User: What is the target?

Advisor: It is an S-layer homology domain-containing protein from Eubacteriales, possibly just one domain of it.

User: The binder is a nanobody, and both chains are numbered sequentially.

Target: MHKAYQAGIINGMGDGTFAPKQTMTREQMATMIHRAISYIEKETGVKLLTKPAVIQGYTDENQVSDWAAEGMKALVANGVINGTSDTTLAPQDPCTVEQGILLLYRLYEKI

Starting nanobody: QVQLQESGGGLVQAGGSLRLSCAASGNTRRIIVTGWYRQAPGKEREFVAAIIFAVVSFYADSVKGRFTISRDNAKNTVYLQMNSLKPEDTAVYYCASNLGRYWGQGTQVTVSS

Co-folded model of the target and the binder:
Amino acid sequence: MHKAYQAGIINGMGDGTFAPKQTMTREQMATMIHRAISYIEKETGVKLLTKPAVIQGYTDENQVSDWAAEGMKALVANGVINGTSDTTLAPQDPCTVEQGILLLYRLYEKI
Amino acid sequence: QVQLQESGGGLVQAGGSLRLSCAASGNTRRIIVTGWYRQAPGKEREFVAAIIFAVVSFYADSVKGRFTISRDNAKNTVYLQMNSLKPEDTAVYYCASNLGRYWGQGTQVTVSS
């Protein structure tokens, strides 16, 4: 993610107190984003997740919770989110709600 | 290019309820996230709740279980249902969209003890 783009979005968010700072796991974020993308596809008719939700080569896939598996696989297979390496998903690693919102913002801008 | 207008504030006794509305007009297709913020006298503005489209919601710890955020897409309106109100909830409540790119003018909520 380009620093200038991130800085522009963050600056456009006002005094930095706007976006939720709550933490969540990466698999929770993926689930949230997957639900939001499904909503966008329904409302706009634009297909965003065009590849099957199939991934290979991740040594920690079994750490993804059952309830998050569909969303995590769909987003990774479609390049919406990336693993933390070529072989790790890191589904339990922390991230913030703000990070998920910024990702959705960038995705929706392209429509 | 988005205009936000809050309504529904007022005076209410502790333990009571209010529902705030945030009506959006203009280029509303670009709204991804809408949130509520509040500012009490002498304090900094703080996050209350936010909703992504109509599907995913978040709350500050201080309001979880008491406040509910929702969105009516047909009306381009976001609601904040505030139950079990406390004097500490007294503030001007602001609606904001797209991470603070657009702000309403605020609506006063006063909770009497």

What is the site like?

Advisor: It combines a largely hydrophobic helical surface, including target M32, R35, Y39, I101, L104, Y105 and Y108, with loops carrying M13, F18 and P20. The nanobody's CDR1 and CDR2 cover the helices, its framework meets the loops, and CDR3 reaches both. All structures and binding changes here are a model's predictions, not measurements.

User: With the starting design as the baseline, what does I52M+F58V do?

Advisor: It is far less likely to bind, by the model. In CDR2, I52 rests against target M32, I101 and L104, and F58 against M32 and V97. The variant cannot be placed reliably, so its contacts are unknown.

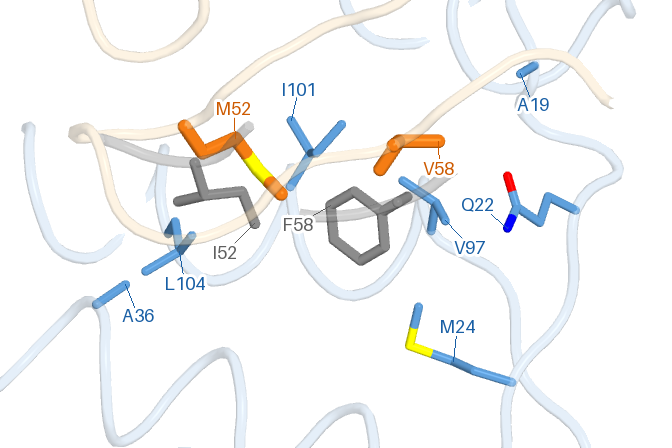
I52M+F58V near target V97, I101 and L104, with old side chains gray, new ones orange and target residues blue. Only one of the repeated predictions is pictured each time, with dashes for its possible hydrogen bonds; the description keeps to bonds found in a majority of the models.

User: And G100M+R101L, in CDR3?

Advisor: Predicted binding becomes less likely. Methionine leans on target F18, which glycine only grazes, but leucine cannot keep arginine's hydrogen bond to target Y105. Binder Y37 loses its hydrogen bond to F18's backbone and W103 its contact with F18, so methionine may be crowding the framework.

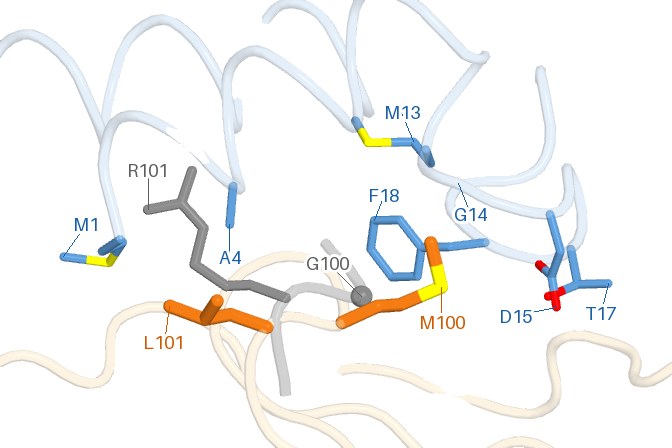
G100M+R101L near target A4 and F18.

User: What about R29I+I32M, in CDR1?

Advisor: The model rates it less likely to bind. Binder position 29 keeps its backbone hydrogen bond to target Y108, and the new methionine meets target L104, Y105 and Y108 as isoleucine does. Binder W103 trades target F18 for M13, but the contacts give no clear explanation.

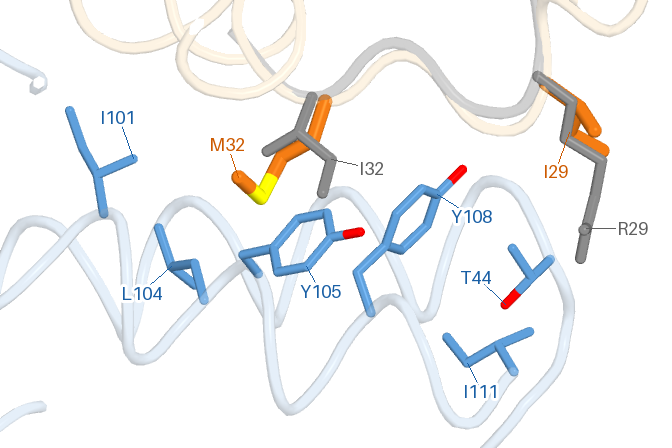
R29I+I32M near target L104, Y105 and Y108.

User: How does R29K+A96Y fare?

Advisor: It is about as likely to bind, by the model, so the baseline stays. Lysine preserves the backbone bond to target Y108. Unlike alanine, the CDR3 tyrosine reaches target F18 and hydrogen-bonds to its backbone. Binder V55 loses its backbone hydrogen bond to target R35, perhaps cancelling that gain.

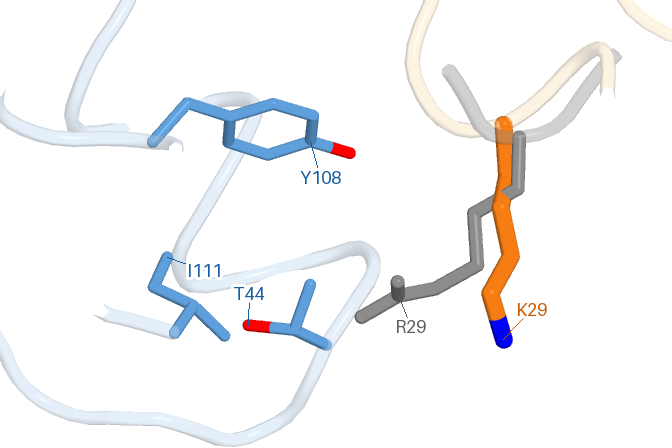
R29K near target Y108.

User: What happens with I52V+V55P?

Advisor: The predicted chance of binding falls sharply, and no dependable pose emerges. In the baseline, binder V55 touches target Y39 and bonds to R35 through its backbone. Proline could distort this CDR2 loop, though its effect cannot be separated from shortening I52.

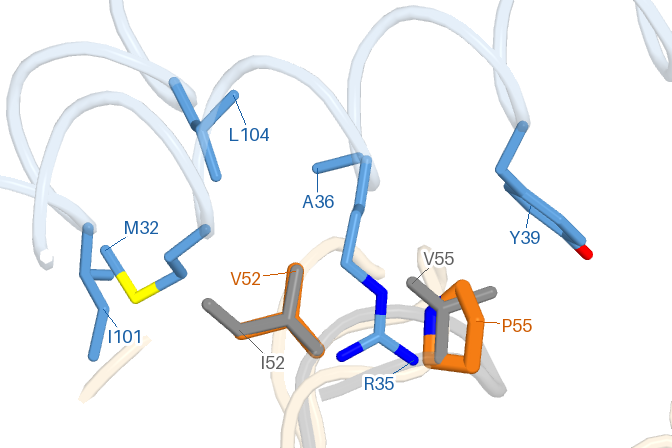
I52V+V55P laid onto the baseline pose, near target R35, Y39 and I101.

User: And L99G+R101K?

Advisor: Binding is less likely in the prediction. Binder L99 nestles among target M13, A19, I101 and L102, whereas glycine merely brushes the stretch around G12. Lysine loses the hydrogen bond to target Y105 and finds no lasting partner. Either loss could matter.

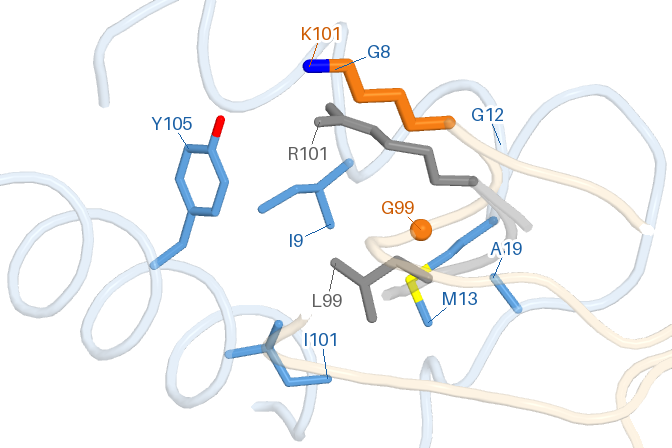
L99G+R101K near target M13, I101 and Y105.

User: What does F53L+R101L do?

Advisor: By the model, it is less likely to bind. Binder F53 spans target A36, Y39, I40 and Y108, while leucine reaches only Y39 and I40. Binder position 101 swaps its hydrogen bond to target Y105 for contact with Y5. Reduced hydrophobic coverage and the missing bond are both plausible causes.

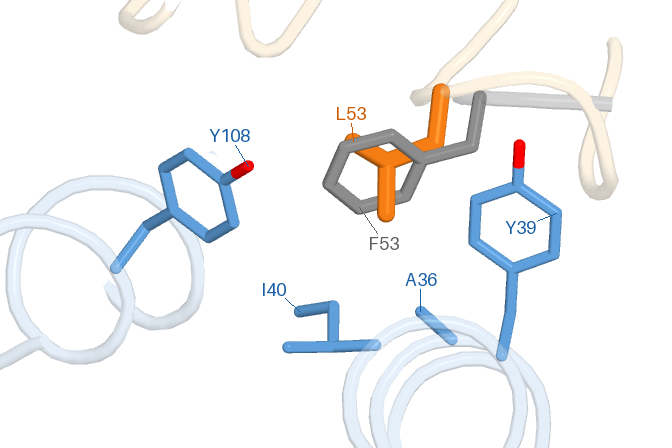
F53L near target A36, Y39, I40 and Y108.

User: How about F53Y+L99Y?

Advisor: This variant is much less likely to bind, according to the model, which cannot settle on a pose. Both mutations bring a hydroxyl and extra bulk into mostly hydrophobic surroundings, and either might fit poorly.

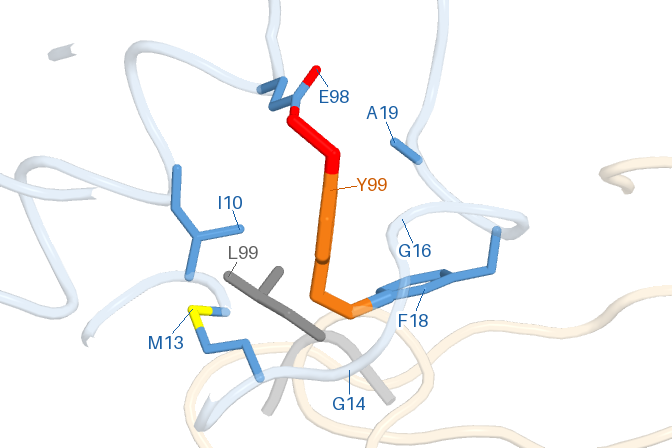
L99Y near target M13, F18 and A19.

User: And F58L+L99Y?

Advisor: The predicted likelihood of binding is essentially unchanged, and the baseline stays. Binder L58 keeps target V97 but loses M32. Binder Y99 retains target M13, A19 and I101, trading L102 for P20 and E98, while binder N98 gains a hydrogen bond to target G12's backbone. Tyrosine can evidently fit here, which casts suspicion on F53Y in the previous variant.

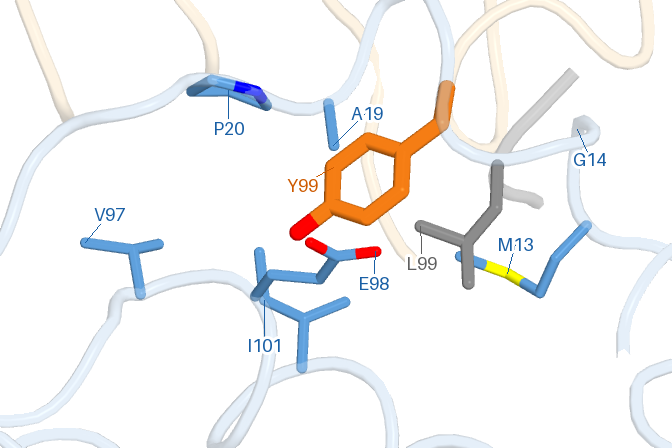
L99Y near target M13, P20, E98 and I101.

User: What comes of R29W+L99F?

Advisor: The model finds binding far less likely and offers no trustworthy pose. Since binder position 99 can accommodate tyrosine, the bulky tryptophan near target Y108 may be the problem, but neither mutation appears alone.

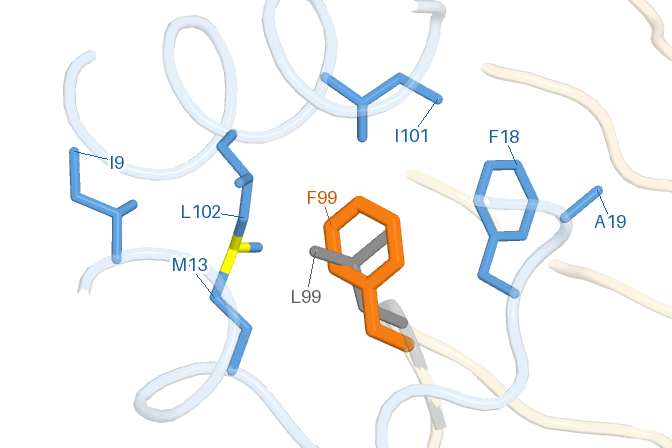
L99F near target M13, I101 and L102.

User: What about I52T+S57A, in CDR2?

Advisor: It is more likely to bind, by the model, and becomes the baseline. Threonine keeps only target L104 of isoleucine's partners, and binder position 57 has no consistent contact either way. Elsewhere, binder I32 gains target M13, F53 gains L104 and A54 gains A36, while V55 loses its hold on R35 and Y39. The loop may be settling differently, though neither mutation can be credited alone.

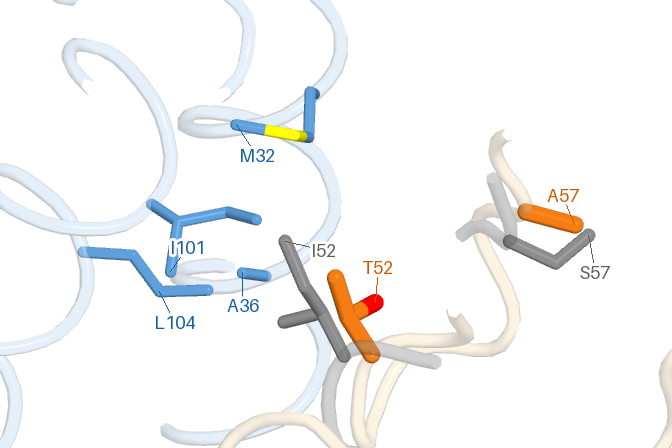
I52T+S57A near target M32, A36, I101 and L104.

User: On that baseline, what does V56Y+N98L do?

Advisor: Predicted binding becomes much less likely, and the pose shifts. Binder N98 now hydrogen-bonds to target G12's backbone, touches M13 and pairs backbones with G14. Leucine, lacking the side-chain amide, loses all of this. In CDR2, tyrosine keeps target M32 but exchanges R35 for M24 and T31. Releasing the target loop may let the nanobody slide.

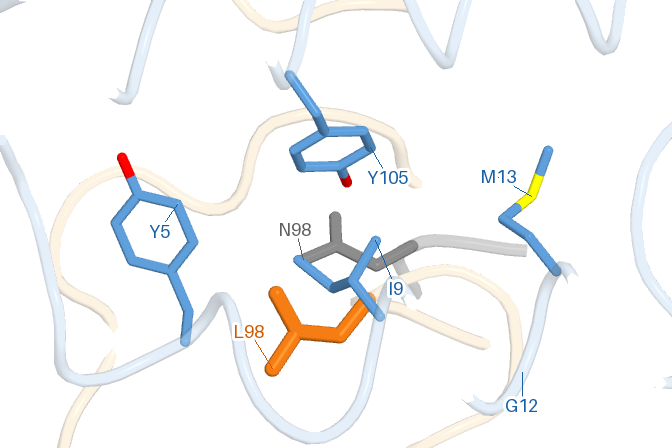
N98L near target G12, M13 and Y105.

User: And I32V+V33N?

Advisor: The model gives a far lower chance of binding, with no reliable placement. Binder I32 lies against target M13, L104, Y105 and Y108, and V33 against I101. Shortening one and making the other polar probably weakens this hydrophobic patch.

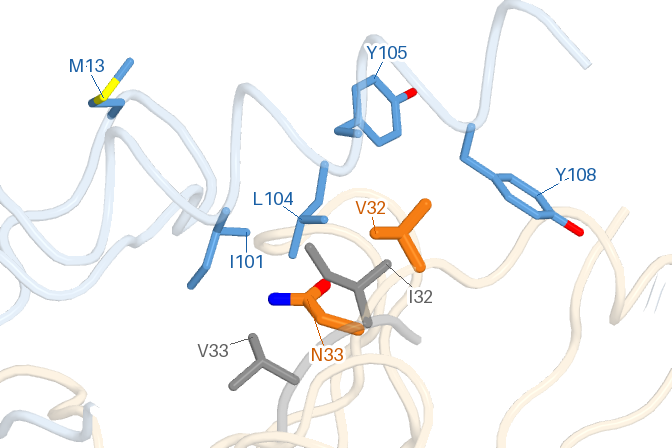
I32V+V33N near target I101, L104, Y105 and Y108.

User: How does V33L+N98H compare?

Advisor: It is far less likely to bind, by the model, and its pose is uncertain. Leucine may be too long beside target I101, or histidine's ring may not reproduce asparagine's bond to the backbone of target G12.

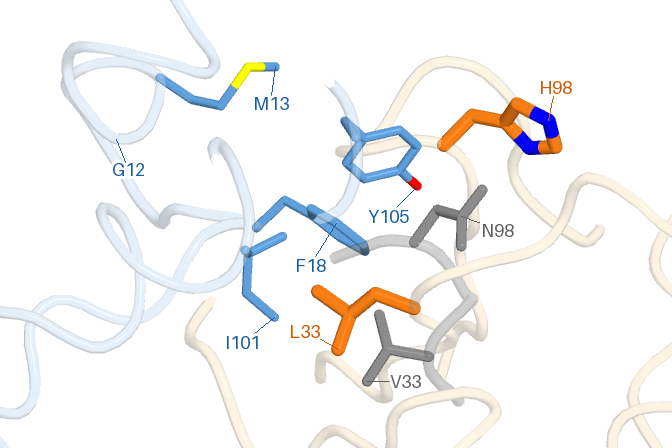
V33L+N98H near target G12, M13 and I101.

User: What happens with V55Y+V56D?

Advisor: Binding becomes far more likely in the model, making this the new baseline. Binder V55 only skims target R35, whereas tyrosine lies against target Y39. Binder D56 keeps contact with target M32 and turns valine's nonpolar contact with R35 into a salt bridge. Aromatic contact and charge pairing plausibly outweigh binder Y59's lost backbone bond to target Q22, though their shares are unknown.

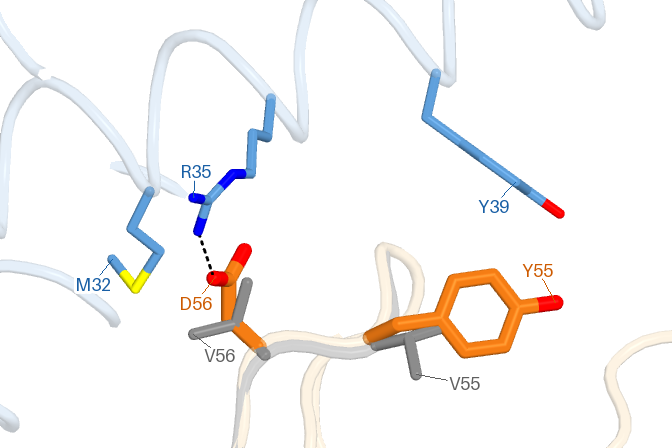
V55Y+V56D near target M32, R35 and Y39.

User: From there, what about V33T+N98V?

Advisor: The predicted likelihood of binding drops steeply, and the nanobody shifts. Threonine still touches target I101, but valine abandons the target's G12 to G14 loop for I101. Binder I32, F53 and L99 lose target M13, L104 and P20, respectively. This again suggests that N98 anchors the pose, although it never changes alone.

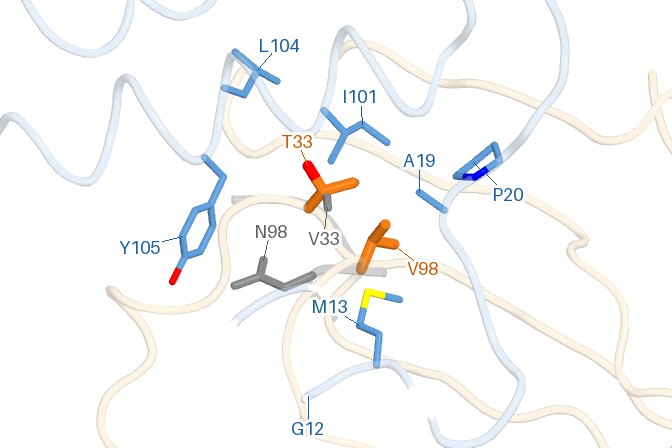
V33T+N98V near target G12, M13 and I101.

User: And I32Y+R101G?

Advisor: That is much less likely to bind, by the model. Tyrosine keeps target Y105 and Y108 but loses M13 and L104. Binder R101 rests on target G12 and M13 in this baseline, and glycine leaves them uncovered. Both mutations withdraw contact from M13, which may explain the drop.

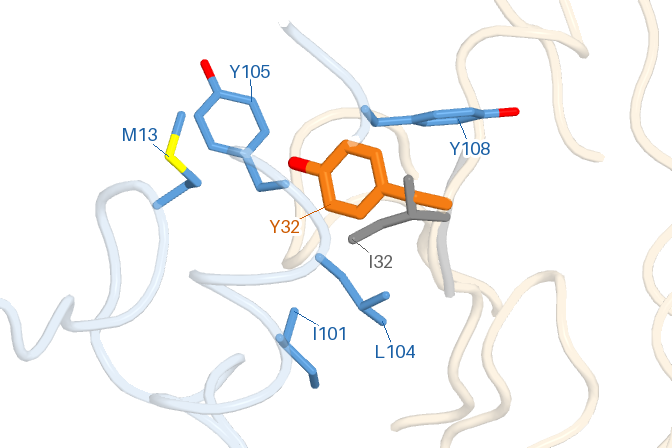
I32Y near target M13, L104, Y105 and Y108.

User: What does I32M+F53W do?

Advisor: The model judges binding far less likely and cannot position the variant with confidence. Binder I32 and F53 share target L104 and Y108, so a longer chain beside a larger ring may overcrowd that surface.

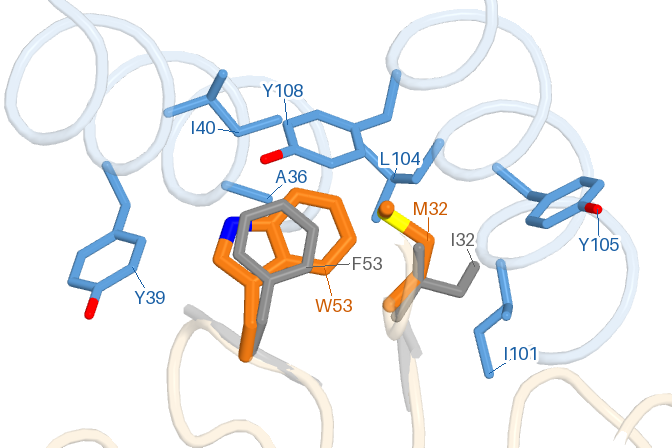
I32M+F53W near target Y39, L104 and Y108.

User: Which design is best overall?

Advisor: The one carrying I52T+S57A+V55Y+V56D. By the model, it is far more likely to bind than the start, and its predicted interface is confident.

Final nanobody: QVQLQESGGGLVQAGGSLRLSCAASGNTRRIIVTGWYRQAPGKEREFVAAITFAYDAFYADSVKGRFTISRDNAKNTVYLQMNSLKPEDTAVYYCASNLGRYWGQGTQVTVSS

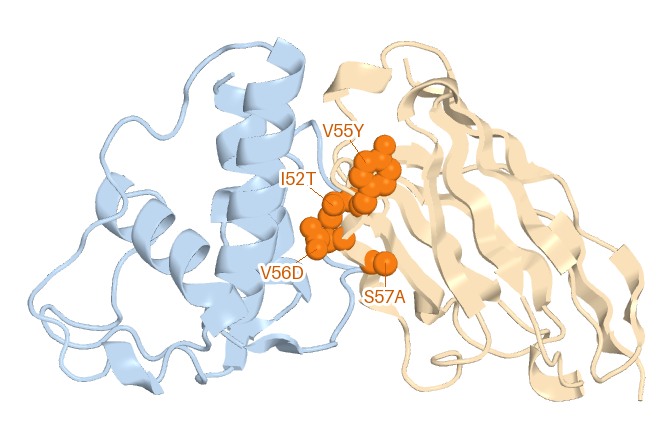
The final complex, with the target pale blue, the binder pale orange and side chains that differ from the start as orange spheres.

User: What does this target want from a binder?

Advisor: The predictions favor hydrophobic side chains of the right size on the helices: binder I32 and F53 around target L104 and Y108, V33 on I101, and F58 on M32 and V97. They also favor a small threonine at binder position 52 together with A57, an aromatic at 55 against target Y39, and an acid at 56 facing R35.

On the target loops, they favor binder N98 bonding to the backbone, a substantial side chain such as leucine at 99, and R101 alongside, with framework Y37 and W103 against target F18.

They argue against replacing binder I32, V33, F53, N98 or R101, and against glycine at 99, proline at 55 or tryptophan at 29. Since the mutations all come in pairs, each single-position preference remains an inference.